Fitting an antibody to a DUF3143 protein

An arginine, midway along a β-strand, sits at the heart of this site on a DUF3143 domain-containing protein from Cyanobacteriota. The binder was an antibody Fv, made of VH and VL domains. None of these designs was made or tested, so both structures and binding effects are predictions.

Target: MTLLPTDDTPLYNHPLPEIEQWLTSMGCQQDESELHCWHITKPDWRAEVCLDIEELTVRYHPTNDSASADNVRGSGDRSIFRTFKYSLSRQDIENAVFAGP

Starting design: VH: QVQLQQWGAGLLKPSETLSLTCAVYGGSVSDDQWSWIRQPPGKGLEWIGEIFNSEYTNYNPSLKSRVTMSVDTSKNQFSLKVSSVTAADTAVYFCARVSQEDDESGVWGKGTTVTVSS VL: QSVLTQPPSASGTPGQRVSISCSGSSSNIEHDYVWWYQQLPGTAPKLLIFRDDKRPSGVPDRFSGSKSGTSASLAISGLRSEDEADYYCAAFDFILNAWVFGTGTKVTVL

Co-folded model of the target and the binder:
Amino acid sequence: MTLLPTDDTPLYNHPLPEIEQWLTSMGCQQDESELHCWHITKPDWRAEVCLDIEELTVRYHPTNDSASADNVRGSGDRSIFRTFKYSLSRQDIENAVFAGP
Amino acid sequence: QVQLQQWGAGLLKPSETLSLTCAVYGGSVSDDQWSWIRQPPGKGLEWIGEIFNSEYTNYNPSLKSRVTMSVDTSKNQFSLKVSSVTAADTAVYFCARVSQEDDESGVWGKGTTVTVSS
Amino acid sequence: QSVLTQPPSASGTPGQRVSISCSGSSSNIEHDYVWWYQQLPGTAPKLLIFRDDKRPSGVPDRFSGSKSGTSASLAISGLRSEDEADYYCAAFDFILNAWVFGTGTKVTVL
């Protein structure tokens, strides 16, 4: 009945396959070359979500301005950077990350 | 190294609009998040908001109804406007680069003193 | 809460160790990073510690940061007269989606 771990437990208590399944269920696709990174596209923004050693990092790219609408190649200099420690619950990370920048 | 130079009107009357500008040297205004922070006399620092080029703004919830930020890429500048000022808006205003990514949060302008008369 | 709490003052004699606390919450200090700034009178803040415990180039190793739970600490070992300044902690609050600063601590060298 109960899936373990639950979404109110820290992300570091989740096995990696469950984290990957969770990211997939949120609409993310794993990067083909940087396997620890995942991509998601929403109507108003897109993001790169990376499972780094000490933290989850997110790079947001707003998509509703004219520069973004012209298919500008993503770069680190054109992103909004956020960090989330793995001590946060999966639910808190989900709410913070997938609400957008 | 990135450096910031800021300016704007220093004396305002209540109900006027505060307008400050920050020029970016040694880098592009389009490449980073940029912030405004203020410090009332004898008090601590208050983050006003941030802008990433013209596409993303994020303002302190306590101020967001009165605050507008903008970027002028042709002049390599970013700006702050605070409408309907009162004496409570009297402060030194700093432009800065503030980010979670690295030690780049050490780039600050020298500050502009803004006094709102009563 | 949009502010982090610090003691208003701290003091020591030259050569002593002074510690400054910074109290926050689970939405900032506990689960995210802390920055520390030094502000000399009449100047802009200068970055002293980033990401809890790291020093930018040029900051002496007698400045150190630490964190436990919802509280962070800046320590100044080997206190010198040039350390007399105001010190602020800062953190990003992921619930408010905003930077929050500490109330500030004036360090006096006796």

Numbering runs sequentially along each chain. Binder residues are marked VH or VL, and unmarked residues are the target's. That central arginine, Arg82, began in a salt bridge with VH Glu50. The starting design served as the first lead.

1. VH Gln100Met was predicted to weaken binding greatly. This CDR-H3 glutamine had hydrogen-bonded to Thr83, and with methionine the antibody could not be placed reliably. Methionine is similar in size but has no amide, which suggests that this spot beside the strand prefers a polar side chain. The replacement was dropped.

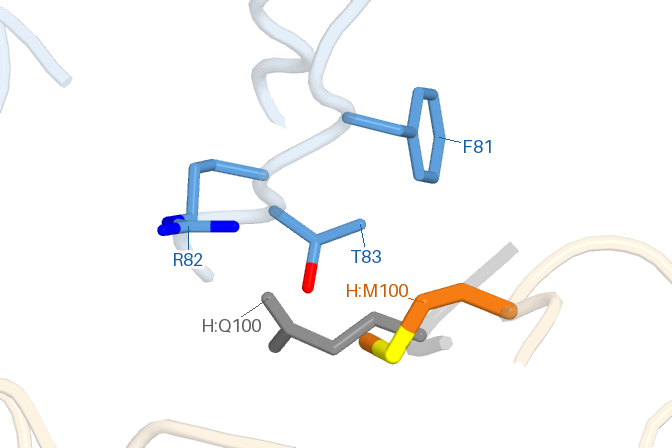
VH Gln100Met laid onto the earlier pose, with the old side chain gray, the new one orange, and target Phe81, Arg82 and Thr83 blue. These views use one predicted model apiece and draw its polar contacts as dashes; a bond that most other predictions lack is treated as absent in the text.

2. As a result of VH Ser30Tyr/Glu50Trp/Tyr56Arg, predicted affinity decreased. In a shifted pose, VH Tyr30 only grazed the target, while VH Trp50 met Pro101 in place of the Arg82 salt bridge. VH Arg56 paired with Asp44, lay against Trp45 and Pro101, and hydrogen-bonded to the target's tail. Hydrogen bonds to Phe81 and Thr83 disappeared, so losses along the strand may have outweighed the gains. None of the replacements was kept.

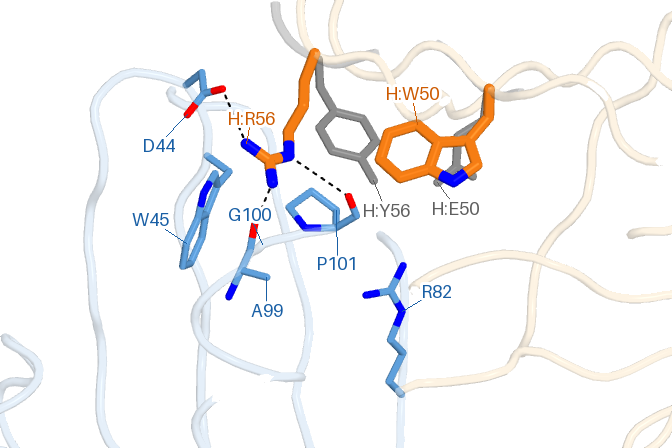
VH Glu50Trp/Tyr56Arg near Asp44, Trp45, Arg82 and Pro101, with the old binder laid onto the new pose.

3. With VH Glu55Gly and VL Arg51Lys/Phe94His present, the binder's hold was expected to loosen sharply. Previously, VH Glu55 had rested on Pro62, VL Arg51 had formed a salt bridge with the target's Glu55, and VL Phe94 had touched Leu88. No dependable pose emerged, the loss could not be assigned to any one replacement, and the current lead stayed.

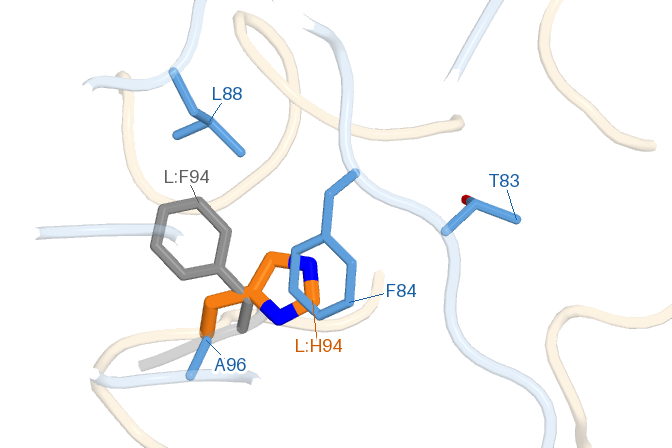
VL Phe94His beside Thr83, Phe84, Leu88 and Ala96.

4. VL His31Leu severely weakened predicted binding and was discarded. In CDR-L1, the histidine had hydrogen-bonded to Ser87 while nestling against that residue and Leu88. Leucine offers neither a polar group nor a flat ring, and either might have mattered, but its pose was too uncertain to tell.

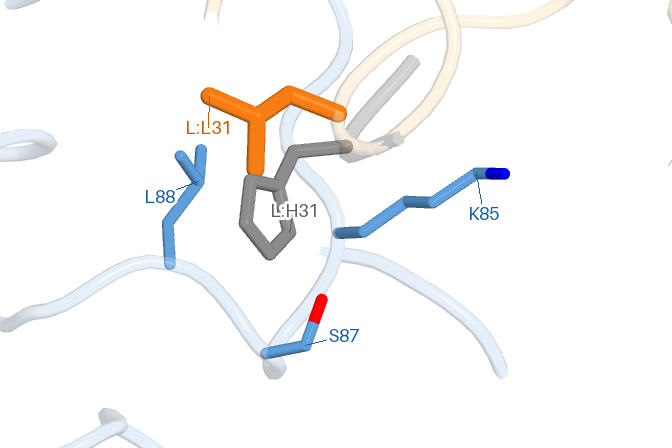
VL His31Leu beside Lys85, Ser87 and Leu88.

5. Following VH Ser30Asn/Tyr56Phe and VL Phe94His, computed affinity increased, and this design became the current lead. VH Asn30 made no lasting contact, and VL His94 still lay against Leu88. In CDR-H2, VH Phe56 gave up the tyrosine's hydrogen bond to Arg82 but added Trp45, Tyr60, His61 and Pro62 to its packing with Ile80 and Pro101. Elsewhere, VL Asp32 lost its hydrogen bond to Thr83. Shedding the hydroxyl plausibly let the ring settle into a largely nonpolar patch, although no design isolated that replacement.

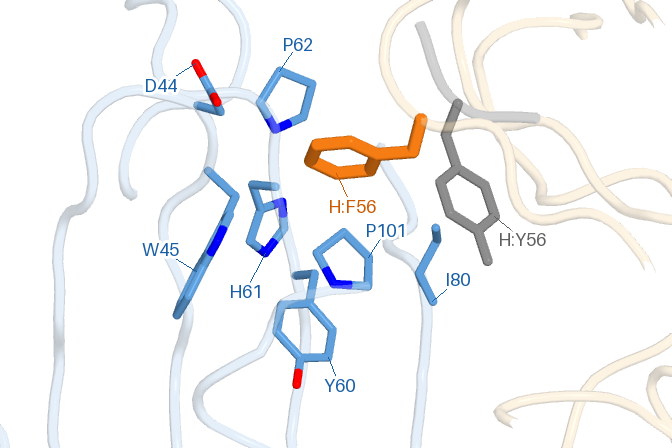
VH Tyr56Phe among Trp45, Tyr60, His61, Pro62, Ile80 and Pro101.

6. With VH Arg97Asn in place, the modelled grip stayed about the same, and the replacement was not kept. Neither side chain at this CDR-H3 position steadily touched the target. Hydrogen bonds from VH Gln33 and VH Gln100 to the backbone of Phe81 and Thr83 vanished, hinting that those particular bonds were dispensable here.

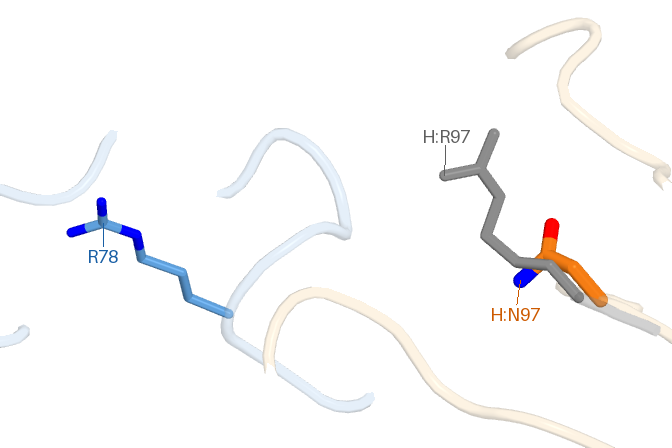
VH Arg97Asn shown with Arg78.

7. VH Ser105Thr had essentially no effect on predicted binding. Threonine added a methyl group at a CDR-H3 position that had no persistent target contact before or after, so there was probably little to gain or lose. Serine stayed.

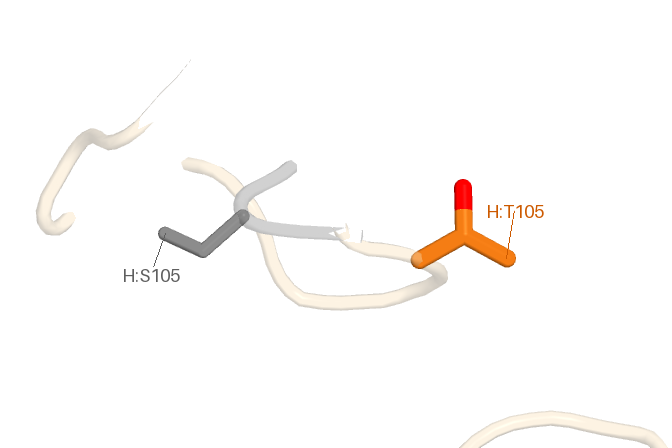
VH Ser105Thr, with the old binder laid onto the new pose and no target residue near enough to draw.

8. After VH Asp31Gln, predicted affinity held roughly level. The CDR-H1 aspartate had made a backbone-to-backbone hydrogen bond with Arg78, whereas glutamine merely brushed Asp77 and Arg78. This contact with a target loop apparently contributed little, and the current lead was unchanged.

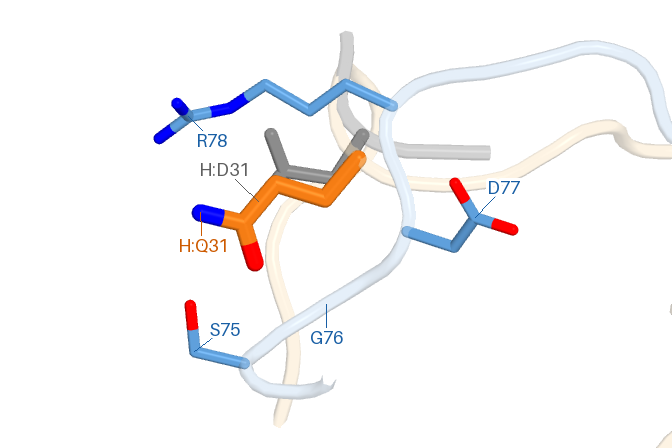
VH Asp31Gln beside Ser75, Gly76, Asp77 and Arg78.

9. Provided VL Asp32Ser was present, the binder's hold was predicted to tighten. In the current lead, the aspartate had only skimmed Thr83 and Lys85, while serine allowed a backbone hydrogen bond with Lys85. A smaller, neutral side chain may have let CDR-L1 sit more comfortably against the target. The replacement was carried forward.

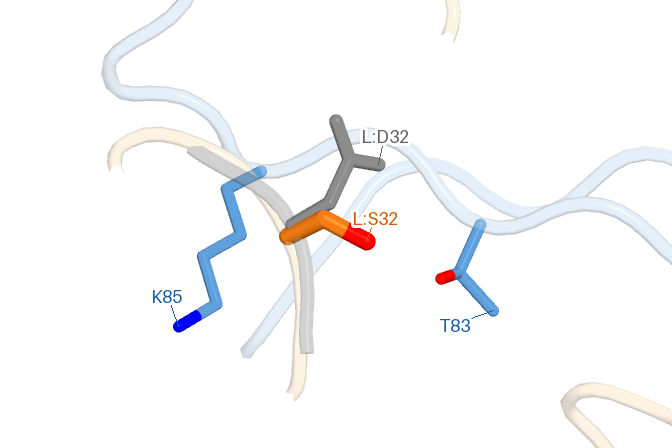
VL Asp32Ser beside Thr83 and Lys85.

10. VH Glu101Phe with VL Ser32Arg/Tyr33Phe greatly weakened modelled binding, and the design was set aside. VH Glu101 had formed a salt bridge with Arg59 and leaned on Phe81, VL Ser32 had bonded to Lys85, and VL Tyr33 had hydrogen-bonded to the target's Glu55. No convincing pose remained. The lost charge, the added bulk or the missing hydroxyl could each have contributed.

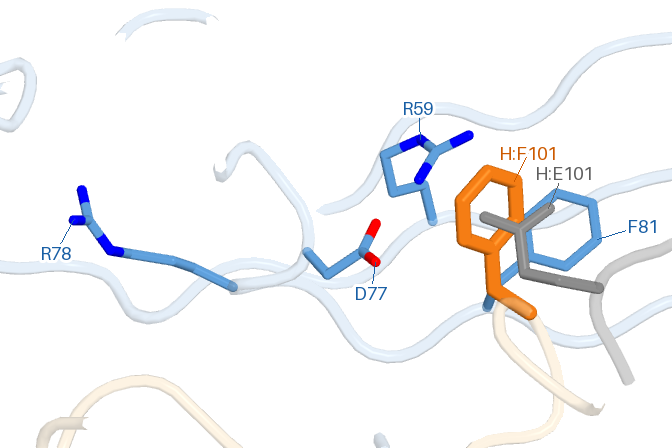
VH Glu101Phe near Arg59, Asp77, Arg78 and Phe81.

11. As a result of VL Arg51Tyr, computed affinity fell steeply. The CDR-L2 arginine had paired with the target's Glu55, and with tyrosine the binding orientation became uncertain. A neutral ring cannot reproduce a salt bridge, which likely explains the loss. Arginine was retained.

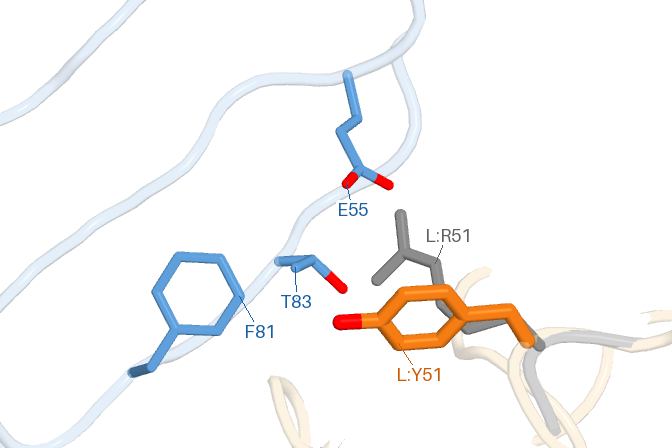
VL Arg51Tyr laid onto the earlier pose, near target Glu55, Phe81 and Thr83.

12. With VL His31Leu introduced again, now into the current lead, the predicted hold loosened greatly. This time leucine could be seen resting on Leu88, but the hydrogen bond and packing with Ser87 were gone. Nonpolar contact alone seemed insufficient for this target loop, and histidine stayed.

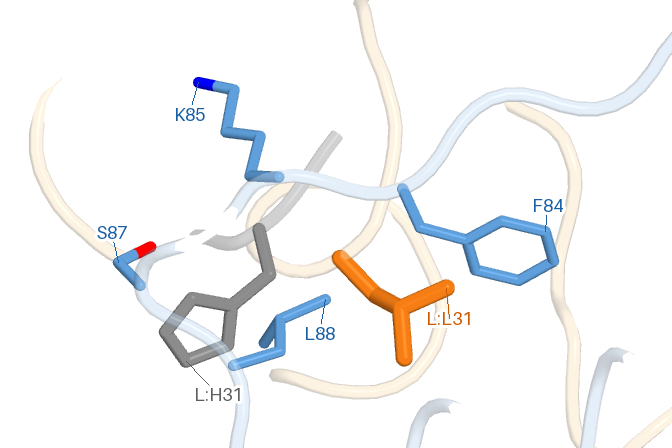
VL His31Leu near Phe84, Lys85, Ser87 and Leu88.

13. VL Phe92Arg improved predicted binding and joined the current lead. The CDR-L3 phenylalanine had lain against Arg82, and arginine put a positive charge beside it, which would normally be repulsive. VH Asn58 gained a hydrogen bond to the Pro101 backbone. Meanwhile, VH Asp32 lost a salt bridge with Arg78, VH Gln33 its bond to Phe81, and VH Phe56 its contact with Tyr60. These contacts do not readily explain the improvement.

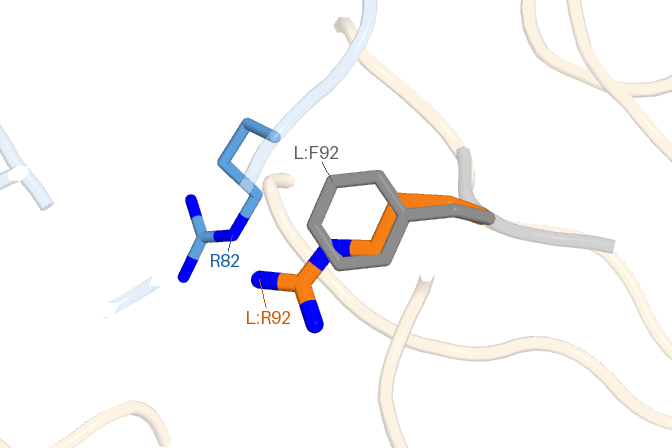
VL Phe92Arg beside Arg82.

14. As a result of VL His31Asp, predicted affinity decreased sharply, and the replacement was dropped. Aspartate still hydrogen-bonded to Ser87 and touched Leu88, but no longer packed against Ser87. Across the interface, VH Gln33 gained a bond to Arg82 and VH Phe56 met Asp44, while VH Glu55 left Pro62 and VH Phe56 left both His61 and Pro62. A hydrogen bond was apparently not enough: histidine's shape, or its lack of negative charge, probably mattered too.

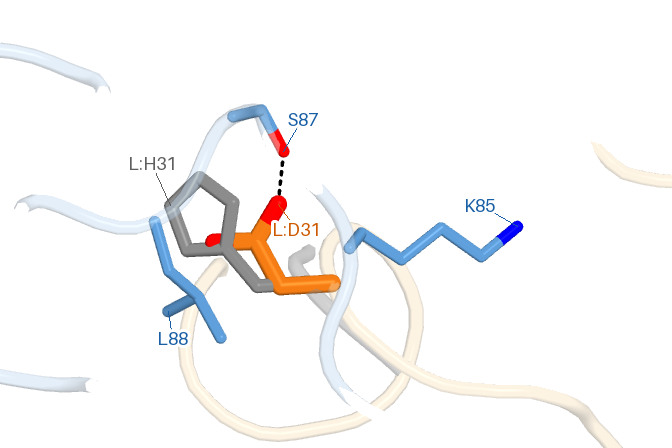
VL His31Asp beside Lys85, Ser87 and Leu88.

15. With VH Glu101Met present, the binder's hold was expected to loosen greatly. Glutamate had paired with Arg59 and rested on Phe81, and the methionine design had no trustworthy pose. Since methionine could in principle supply similar packing, the missing negative charge was the likelier cause. Glutamate stayed.

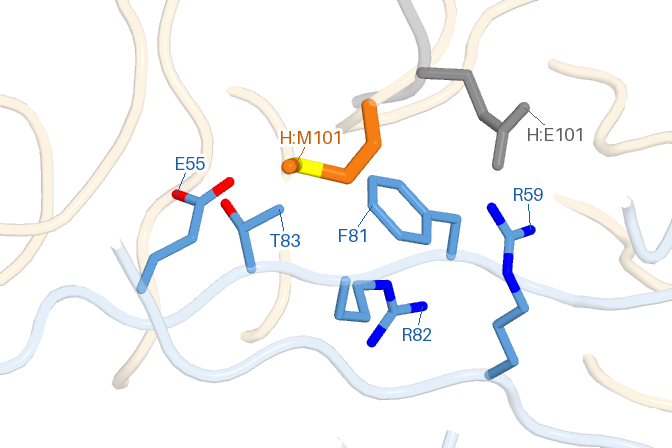
VH Glu101Met laid onto the earlier pose, near Arg59, Phe81 and Arg82.

The best design overall combined VH Ser30Asn/Tyr56Phe with VL Asp32Ser/Phe92Arg/Phe94His. It was predicted to bind far better than the start, with a confidently modelled interface.

Final design: VH: QVQLQQWGAGLLKPSETLSLTCAVYGGSVNDDQWSWIRQPPGKGLEWIGEIFNSEFTNYNPSLKSRVTMSVDTSKNQFSLKVSSVTAADTAVYFCARVSQEDDESGVWGKGTTVTVSS VL: QSVLTQPPSASGTPGQRVSISCSGSSSNIEHSYVWWYQQLPGTAPKLLIFRDDKRPSGVPDRFSGSKSGTSASLAISGLRSEDEADYYCAARDHILNAWVFGTGTKVTVL

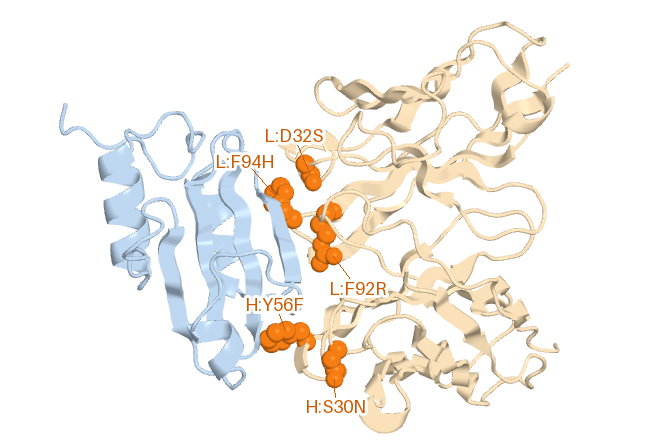
The whole final complex, with the target pale blue, the binder pale orange and side chains that differ from the start as orange spheres.

For this target, the predictions favored matched charges and polar groups at a few key positions: an acid at VH 101 facing Arg59, arginine at VL 51 facing Glu55, glutamine at VH 100 beside Thr83, and histidine at VL 31 against Ser87 and Leu88. The salt bridges from VH Glu50 to Arg82 and VL Asp52 to Lys85 also persisted, though neither was probed alone.

They also favored a small, neutral serine at VL 32 and, for unclear reasons, arginine at VL 92. Aromatic rings at VH 52 and VH 56 covered the patch around Pro62 and Ile80, with phenylalanine at VH 56 supported only as part of a combined change. Replacements at VH 31, 97 and 105 made little predicted difference. The changes to avoid were those that put nonpolar or aromatic side chains in place of the key charged and polar ones, or an acid in place of VL His31.